# Substitutions in a helical minibinder against a DUF1857 protein

The starting design was a 63-residue, three-helix minibinder set against a DUF1857 family protein from Sutterellaceae. All structures and outcomes here were computed, so each verdict describes a predicted interface that no experiment has checked.

Target sequence: MIKVHEHSIEVTNQNDTLFNLLTVPNLLRHLEHYAKHPHEYFEPLENSEVTEMFEDGRQVFYRVLHFGSMDVKDKVTFINDLTMVIDIERTEDYPGSRLTIKIETFEANQTIRLHFIYEEDSTVAPKEDIFLSLRRKAYEQKDKDMVERIRQRADHLPALS

Starting binder: DEEVKEIIEKILDVIDNPGDDSVEELEKLLEELDDIYPGIGKNPEIQYLFKKFLKEFKKIEKK

Structure prediction before any mutation:
């Protein structure tokens, strides 16, 4: 797999009114909700089918995402308390890909960030460089919108079910 | 390649600098891009970007 893009979004810091609500454990629970209920975070997503599993002591979600014109199959793995990985199944039209989301903390202002790493199967995507700037813009905007949604819901810690 | 790069630059410019005709411009640019590379407009992340900004620009037009 080849790295396509990488970026970070600050979620909160000690001067933020939401600081006491957006702790690392609470952010992890928001990420679990994001994995389980993606339609609440992706406006264009019409419907999803999510099956929760436990594999090798790790929480895993097998998903089918319905975007109207196409379906996407992926697997979400919570590797540890700070990292979740989304493995997106390849199709005839799209390469297989991976999104890694890491919770990062920094002593400066007690800042908490989400770090996003996008990777793709390079053997399937010729001409990627032509679309790279467009794809990066799309990734950043999608991730910004997810963080904004989490912040909007910060005082409603998601139910675990 | 130069034609595709110009289309992509125009798309990014419309997103960053919306105007009165932004919906029409973005729709035309998406069609042009899909004509050259069928299926790229169906990429989930690219599709998300277009749906988001078309919806945003349509709200601006209704003002």

Binder helix 3 supplied most of the interface, lying along the target helix from Leu134 to Asp145 and reaching nearby loops. Binder helix 1 covered the target's Ile130, Phe131 and Leu134, and its Asp16 formed a salt bridge with target Lys137. Each step altered the binder and was compared with the reference, meaning the best design up to that point.

## Step 1: valine in place of Pro44

Valine in place of Pro44, at the start of helix 3, was predicted to be neutral. It kept proline's contacts with target Phe67 and Met70 and added Phe42, but the starting design remained the reference.

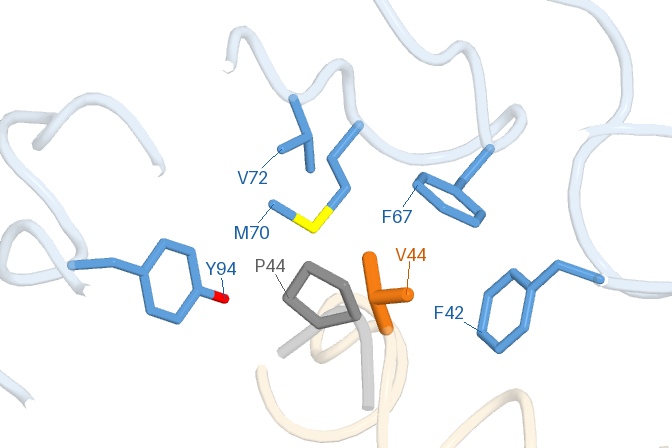
Valine (orange) in place of Pro44 (gray), with target Phe42, Phe67 and Met70 in blue. Only one of the repeated predictions is pictured each time, with dashes for its possible hydrogen bonds; the text counts only contacts that most of the models share.

## Step 2: isoleucine in place of Pro44

Isoleucine in place of Pro44 also made no computed difference. It met the same target residues as valine, suggesting that extra hydrophobic bulk offered little here.

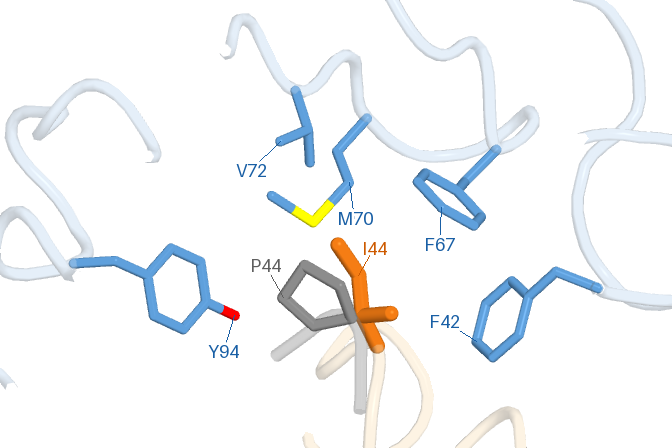
Isoleucine in place of Pro44, with target Phe42, Phe67 and Met70.

## Step 3: glutamate in place of Lys51

The prediction for glutamate in place of Lys51 was neutral. This helix 3 lysine only grazed the target's Pro44, and glutamate made no lasting contact, which probably explains why reversing the charge was tolerated.

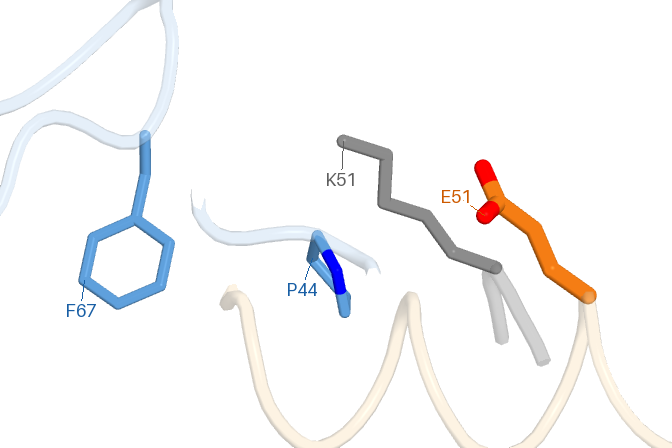
Glutamate in place of Lys51, with target Pro44 and Phe67.

## Step 4: tyrosine in place of Ile8

Tyrosine in place of Ile8 was computed to be strongly unfavorable. Isoleucine had rested against target Phe131 from helix 1, whereas the variant could not be placed reliably on the target. The ring may have been too bulky for this spot.

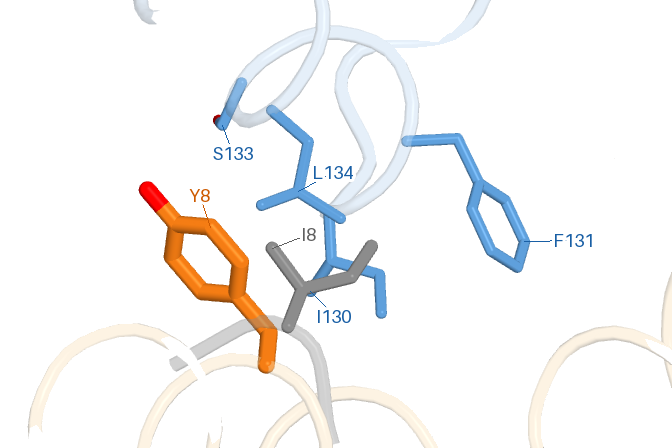
Tyrosine in place of Ile8, with target Ile130, Phe131 and Leu134.

## Step 5: serine in place of Leu49

Serine in place of Leu49 was predicted to be severely deleterious. Leucine had sat in helix 3 against target Lys137, Ala138 and Gln141, and with serine the binding mode became uncertain. A small polar side chain probably could not replace that central nonpolar packing.

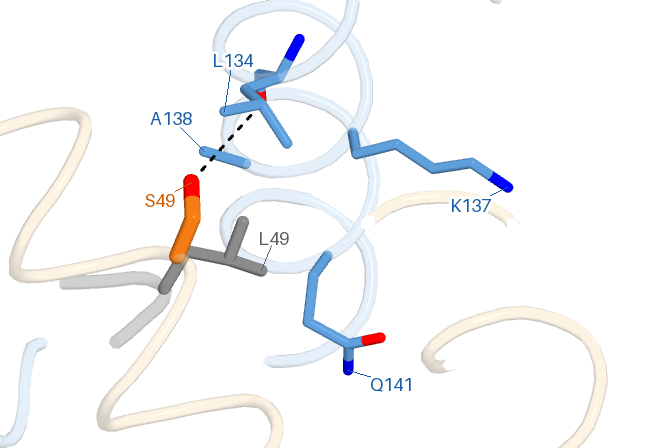
Serine in place of Leu49, with target Lys137, Ala138 and Gln141.

## Step 6: glutamate in place of Ile8

Glutamate in place of Ile8 came out neutral in the prediction. It preserved the contact with target Phe131 and hydrogen-bonded to the backbone of Ser133 and Leu134. The cost of partly burying a charge may have offset those bonds, and isoleucine stayed.

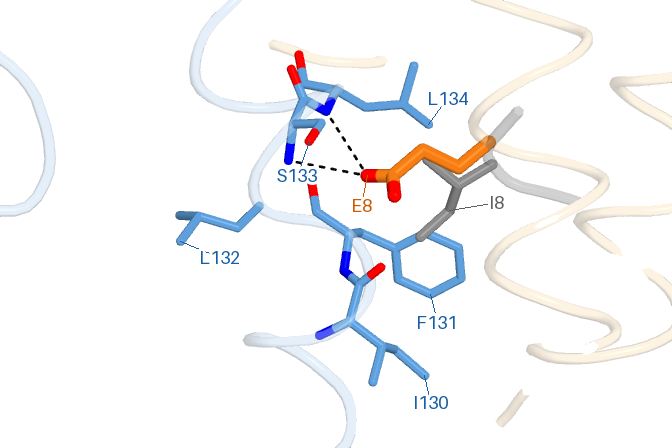
Glutamate in place of Ile8, with target Phe131, Ser133 and Leu134.

## Step 7: phenylalanine in place of Tyr48

Phenylalanine in place of Tyr48, in helix 3, was computed to be favorable and gave a new reference. Tyrosine had touched target Pro44 and Lys142 and hydrogen-bonded to Asp145. Phenylalanine gave up that bond but added target Phe42 and Gln141, while binder Glu45 gained a hydrogen bond to target Tyr139. Without its hydroxyl, the ring perhaps settled better between the target's loop and helix.

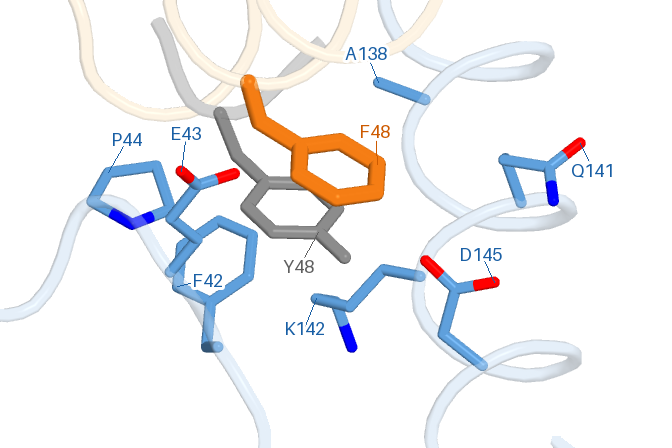
Phenylalanine in place of Tyr48, with target Phe42, Pro44, Gln141, Lys142 and Asp145.

## Step 8: serine in place of Pro44

Serine in place of Pro44 was predicted to be deleterious. It held on to target Met70 but lost Phe67. Proline, valine and isoleucine had all reached both, so this patch appeared to need more nonpolar surface than serine offers.

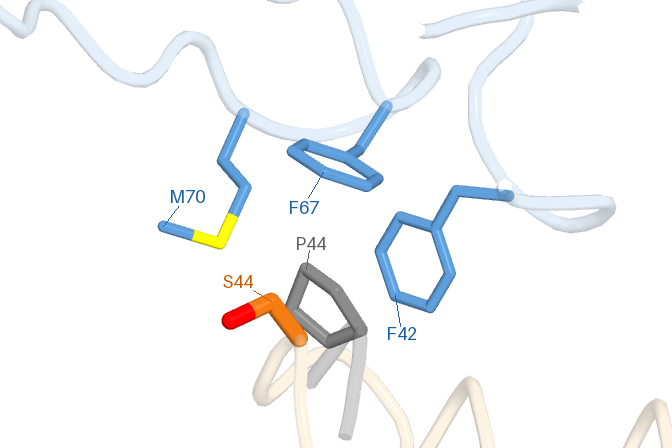
Serine in place of Pro44, with target Phe42, Phe67 and Met70.

## Step 9: arginine in place of Phe48

With arginine in place of Phe48, the computed effect was highly unfavorable. Arginine still reached target Phe42, Pro44 and Lys142 but lost Gln141, and binder Glu45 lost its hydrogen bond to target Tyr139. A positive charge beside Lys142, in a partly nonpolar site, was a plausible cause.

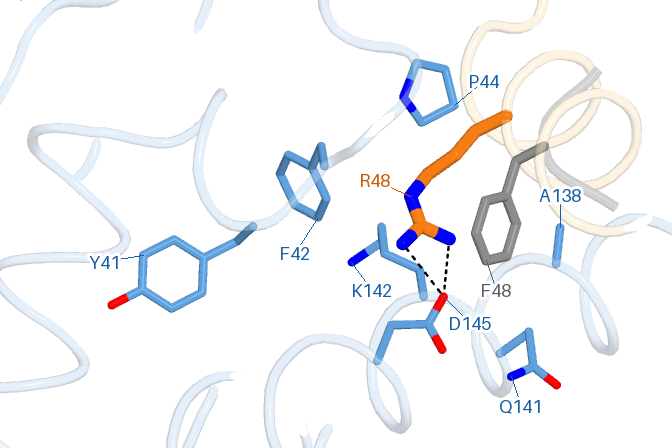
Arginine in place of Phe48, with target Phe42, Pro44 and Lys142.

## Step 10: methionine in place of Phe48, histidine in place of Phe53

Methionine in place of Phe48 and histidine in place of Phe53 were together predicted to be deleterious. Both helix 3 phenylalanines had leaned on target Gln141; methionine lost that contact and histidine only brushed it. The cost could not be assigned to either alone.

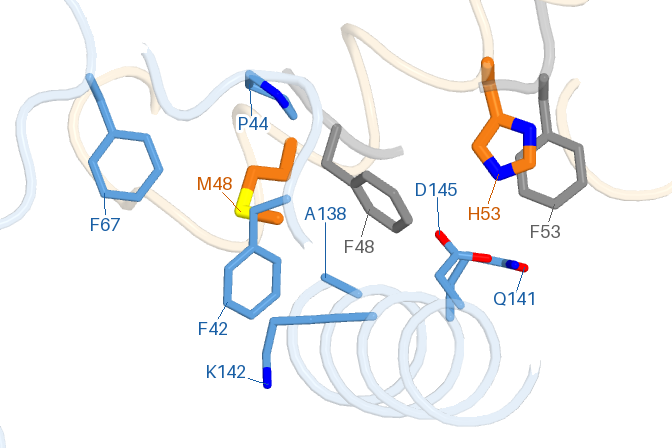
Methionine in place of Phe48 and histidine in place of Phe53, with target Phe42, Gln141 and Lys142.

## Step 11: threonine in place of Ile46, tyrosine in place of Gln47

Combining threonine in place of Ile46 with tyrosine in place of Gln47 was computed to be very unfavorable. No dependable binding mode emerged. Neither original residue held a steady target contact in the reference, so contacts did not explain the result; the packing of helix 3 within the binder may have suffered.

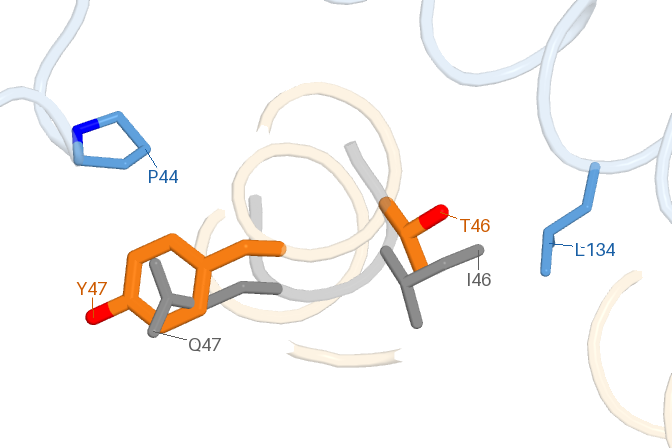
Threonine in place of Ile46 and tyrosine in place of Gln47, with target Pro44 and Leu134.

## Step 12: methionine in place of Glu45

Methionine in place of Glu45, in helix 3, was predicted to be beneficial and was carried forward. Glutamate had formed a salt bridge with target Arg135 and a hydrogen bond to Tyr139. Methionine instead nestled among target Phe42, Ala138, Tyr139 and Lys142, and binder Ile15 picked up target Lys137. A flexible nonpolar chain apparently suited these rings and aliphatic surfaces better than a carboxylate.

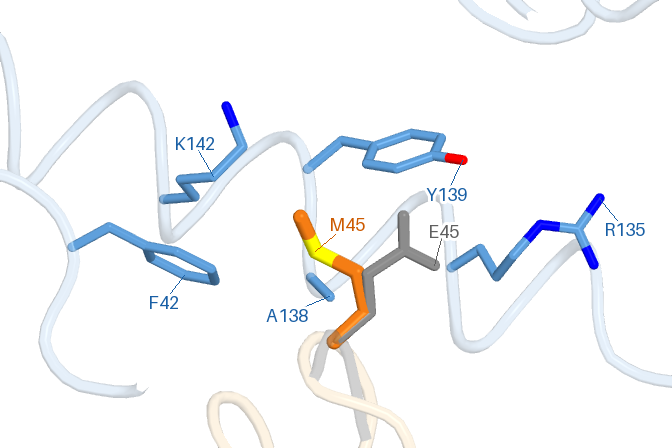
Methionine in place of Glu45, with target Phe42, Arg135, Ala138, Tyr139 and Lys142.

## Step 13: leucine in place of Pro44, histidine in place of Phe48

Leucine in place of Pro44, paired with histidine in place of Phe48, was computed to be unfavorable. Leucine kept target Phe67 but lost Met70, while histidine kept target Phe42 and Pro44 but lost Gln141, Lys142 and Asp145. Either loss could have been responsible.

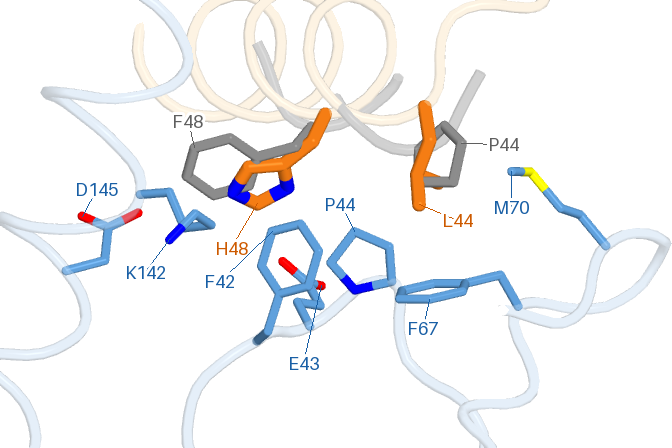
Leucine in place of Pro44 and histidine in place of Phe48, with target Phe42, Phe67, Met70 and Lys142.

## Step 14: glutamate in place of Asp34, arginine in place of Lys55

Glutamate in place of Asp34 and arginine in place of Lys55 were jointly predicted to be beneficial, and both entered the reference. Position 34, in helix 2, stayed off the target. In helix 3, arginine formed a salt bridge with target Glu43, which lysine had made initially but no longer held. Arginine's longer reach may have helped, although neither substitution was tested alone.

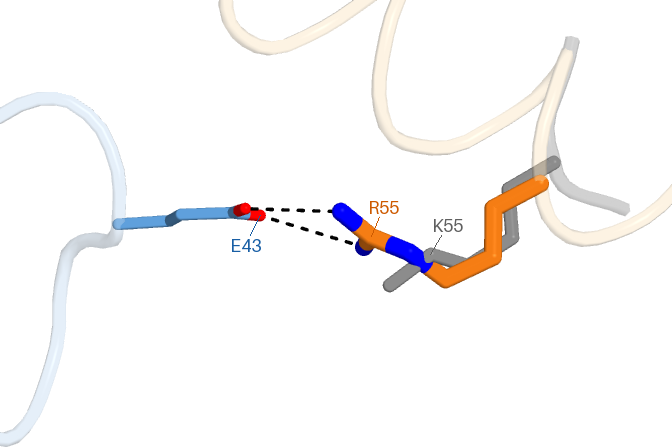
Arginine in place of Lys55, with target Glu43.

## Step 15: isoleucine in place of Pro44, asparagine in place of Phe53

The predicted effect of isoleucine in place of Pro44 plus asparagine in place of Phe53 was neutral. Isoleucine again added target Phe42, and asparagine replaced packing against target Gln141 with a hydrogen bond. Binder Lys42 lost a backbone hydrogen bond to target Ser69. Neither substitution was kept.

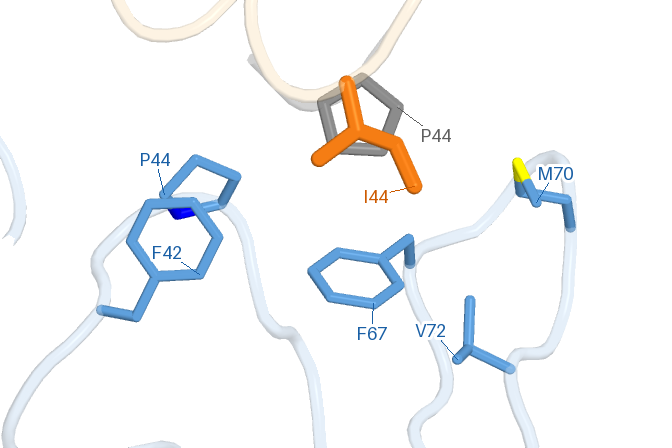
Isoleucine in place of Pro44, with target Phe42, Phe67 and Met70.

## Step 16: arginine in place of Lys5

Arginine in place of Lys5, in helix 1, was computed to be neutral and was not retained. Unlike lysine, it reached target Ile130, but that contact was probably too peripheral to matter.

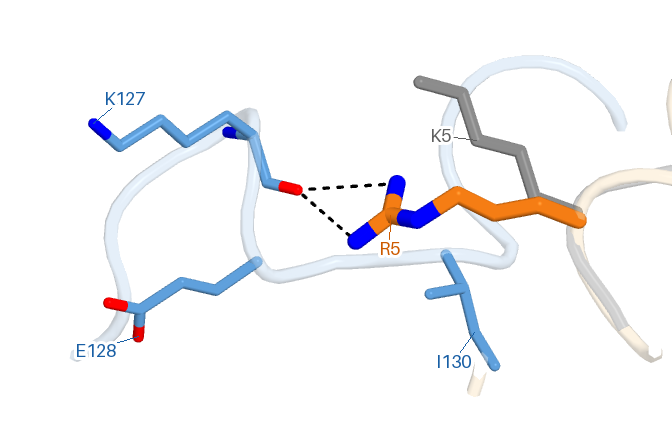
Arginine in place of Lys5, with target Lys127, Glu128 and Ile130.

## Step 17: glutamate in place of Asp35, asparagine in place of Phe53

Glutamate in place of Asp35 with asparagine in place of Phe53 left the prediction essentially unchanged, so the reference stood. Position 35, in helix 2, had no stable target contact either way, and asparagine again hydrogen-bonded to target Gln141, perhaps compensating for the missing ring.

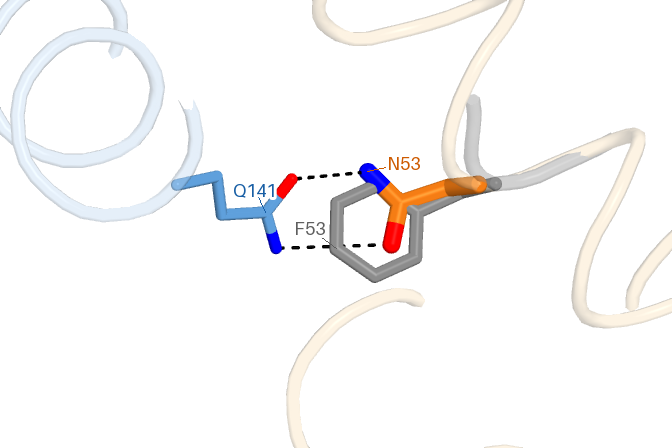
Asparagine in place of Phe53, with target Gln141.

## Step 18: serine in place of Asp1, proline in place of Asp20

Serine in place of Asp1 and proline in place of Asp20 were predicted to be neutral as a pair and were not adopted. Neither loop aspartate had engaged the target; proline stayed clear too, and serine merely skimmed target Ile130.

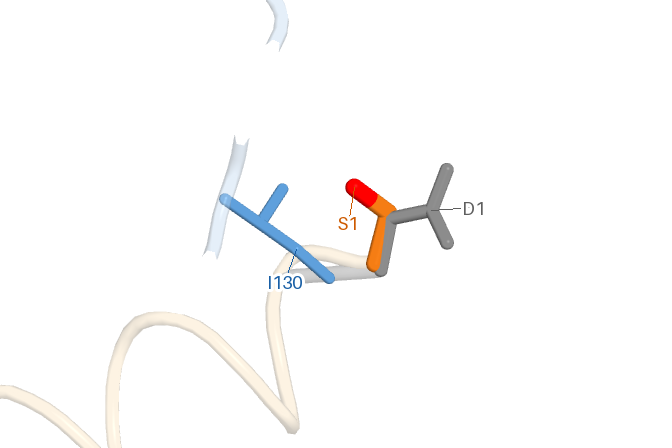
Serine in place of Asp1, with target Ile130.

## The resulting design

The best design was the reference from step 14, carrying Glu34, Met45, Phe48 and Arg55. Its interface was computed to be far more favorable than the starting one and was predicted with confidence.

Final binder: DEEVKEIIEKILDVIDNPGDDSVEELEKLLEELEDIYPGIGKNPMIQFLFKKFLREFKKIEKK

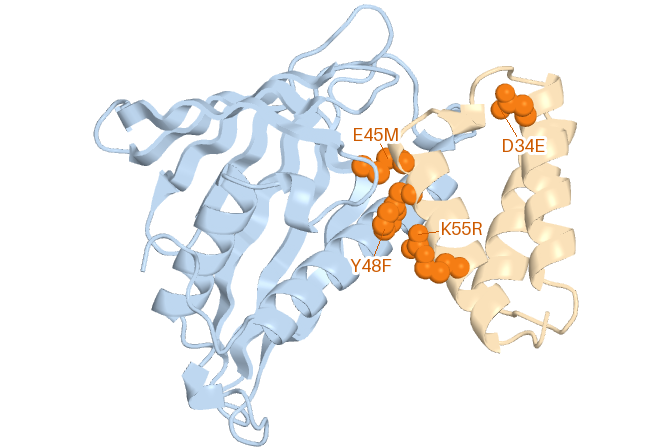
The final complex, with the target pale blue, the binder pale orange and the side chains that differ from the start as orange spheres.

## What this target wants from a binder

The predictions favored a nonpolar face on binder helix 3: methionine at 45 against target Phe42 and Tyr139, phenylalanine at 48 between the target's loop and helix, and leucine at 49 over target Ala138. At 45 and 48, nonpolar side chains were preferred even at the expense of hydrogen bonds. Binder position 44 did equally well with proline, valine or isoleucine, each covering target Phe67 and Met70.

Around that face, the favored design placed Ile8, Leu33 and Tyr37 against target Phe131, and Leu12 against target Leu134. Binder Asp16, Lys52 and Arg55 formed salt bridges with target Lys137, Asp145 and Glu43, respectively.

The predictions argued against serine at binder positions 44 or 49, arginine at 48 and tyrosine at 8. They also disfavored the pairs containing methionine or histidine at 48, and threonine at 46 combined with tyrosine at 47.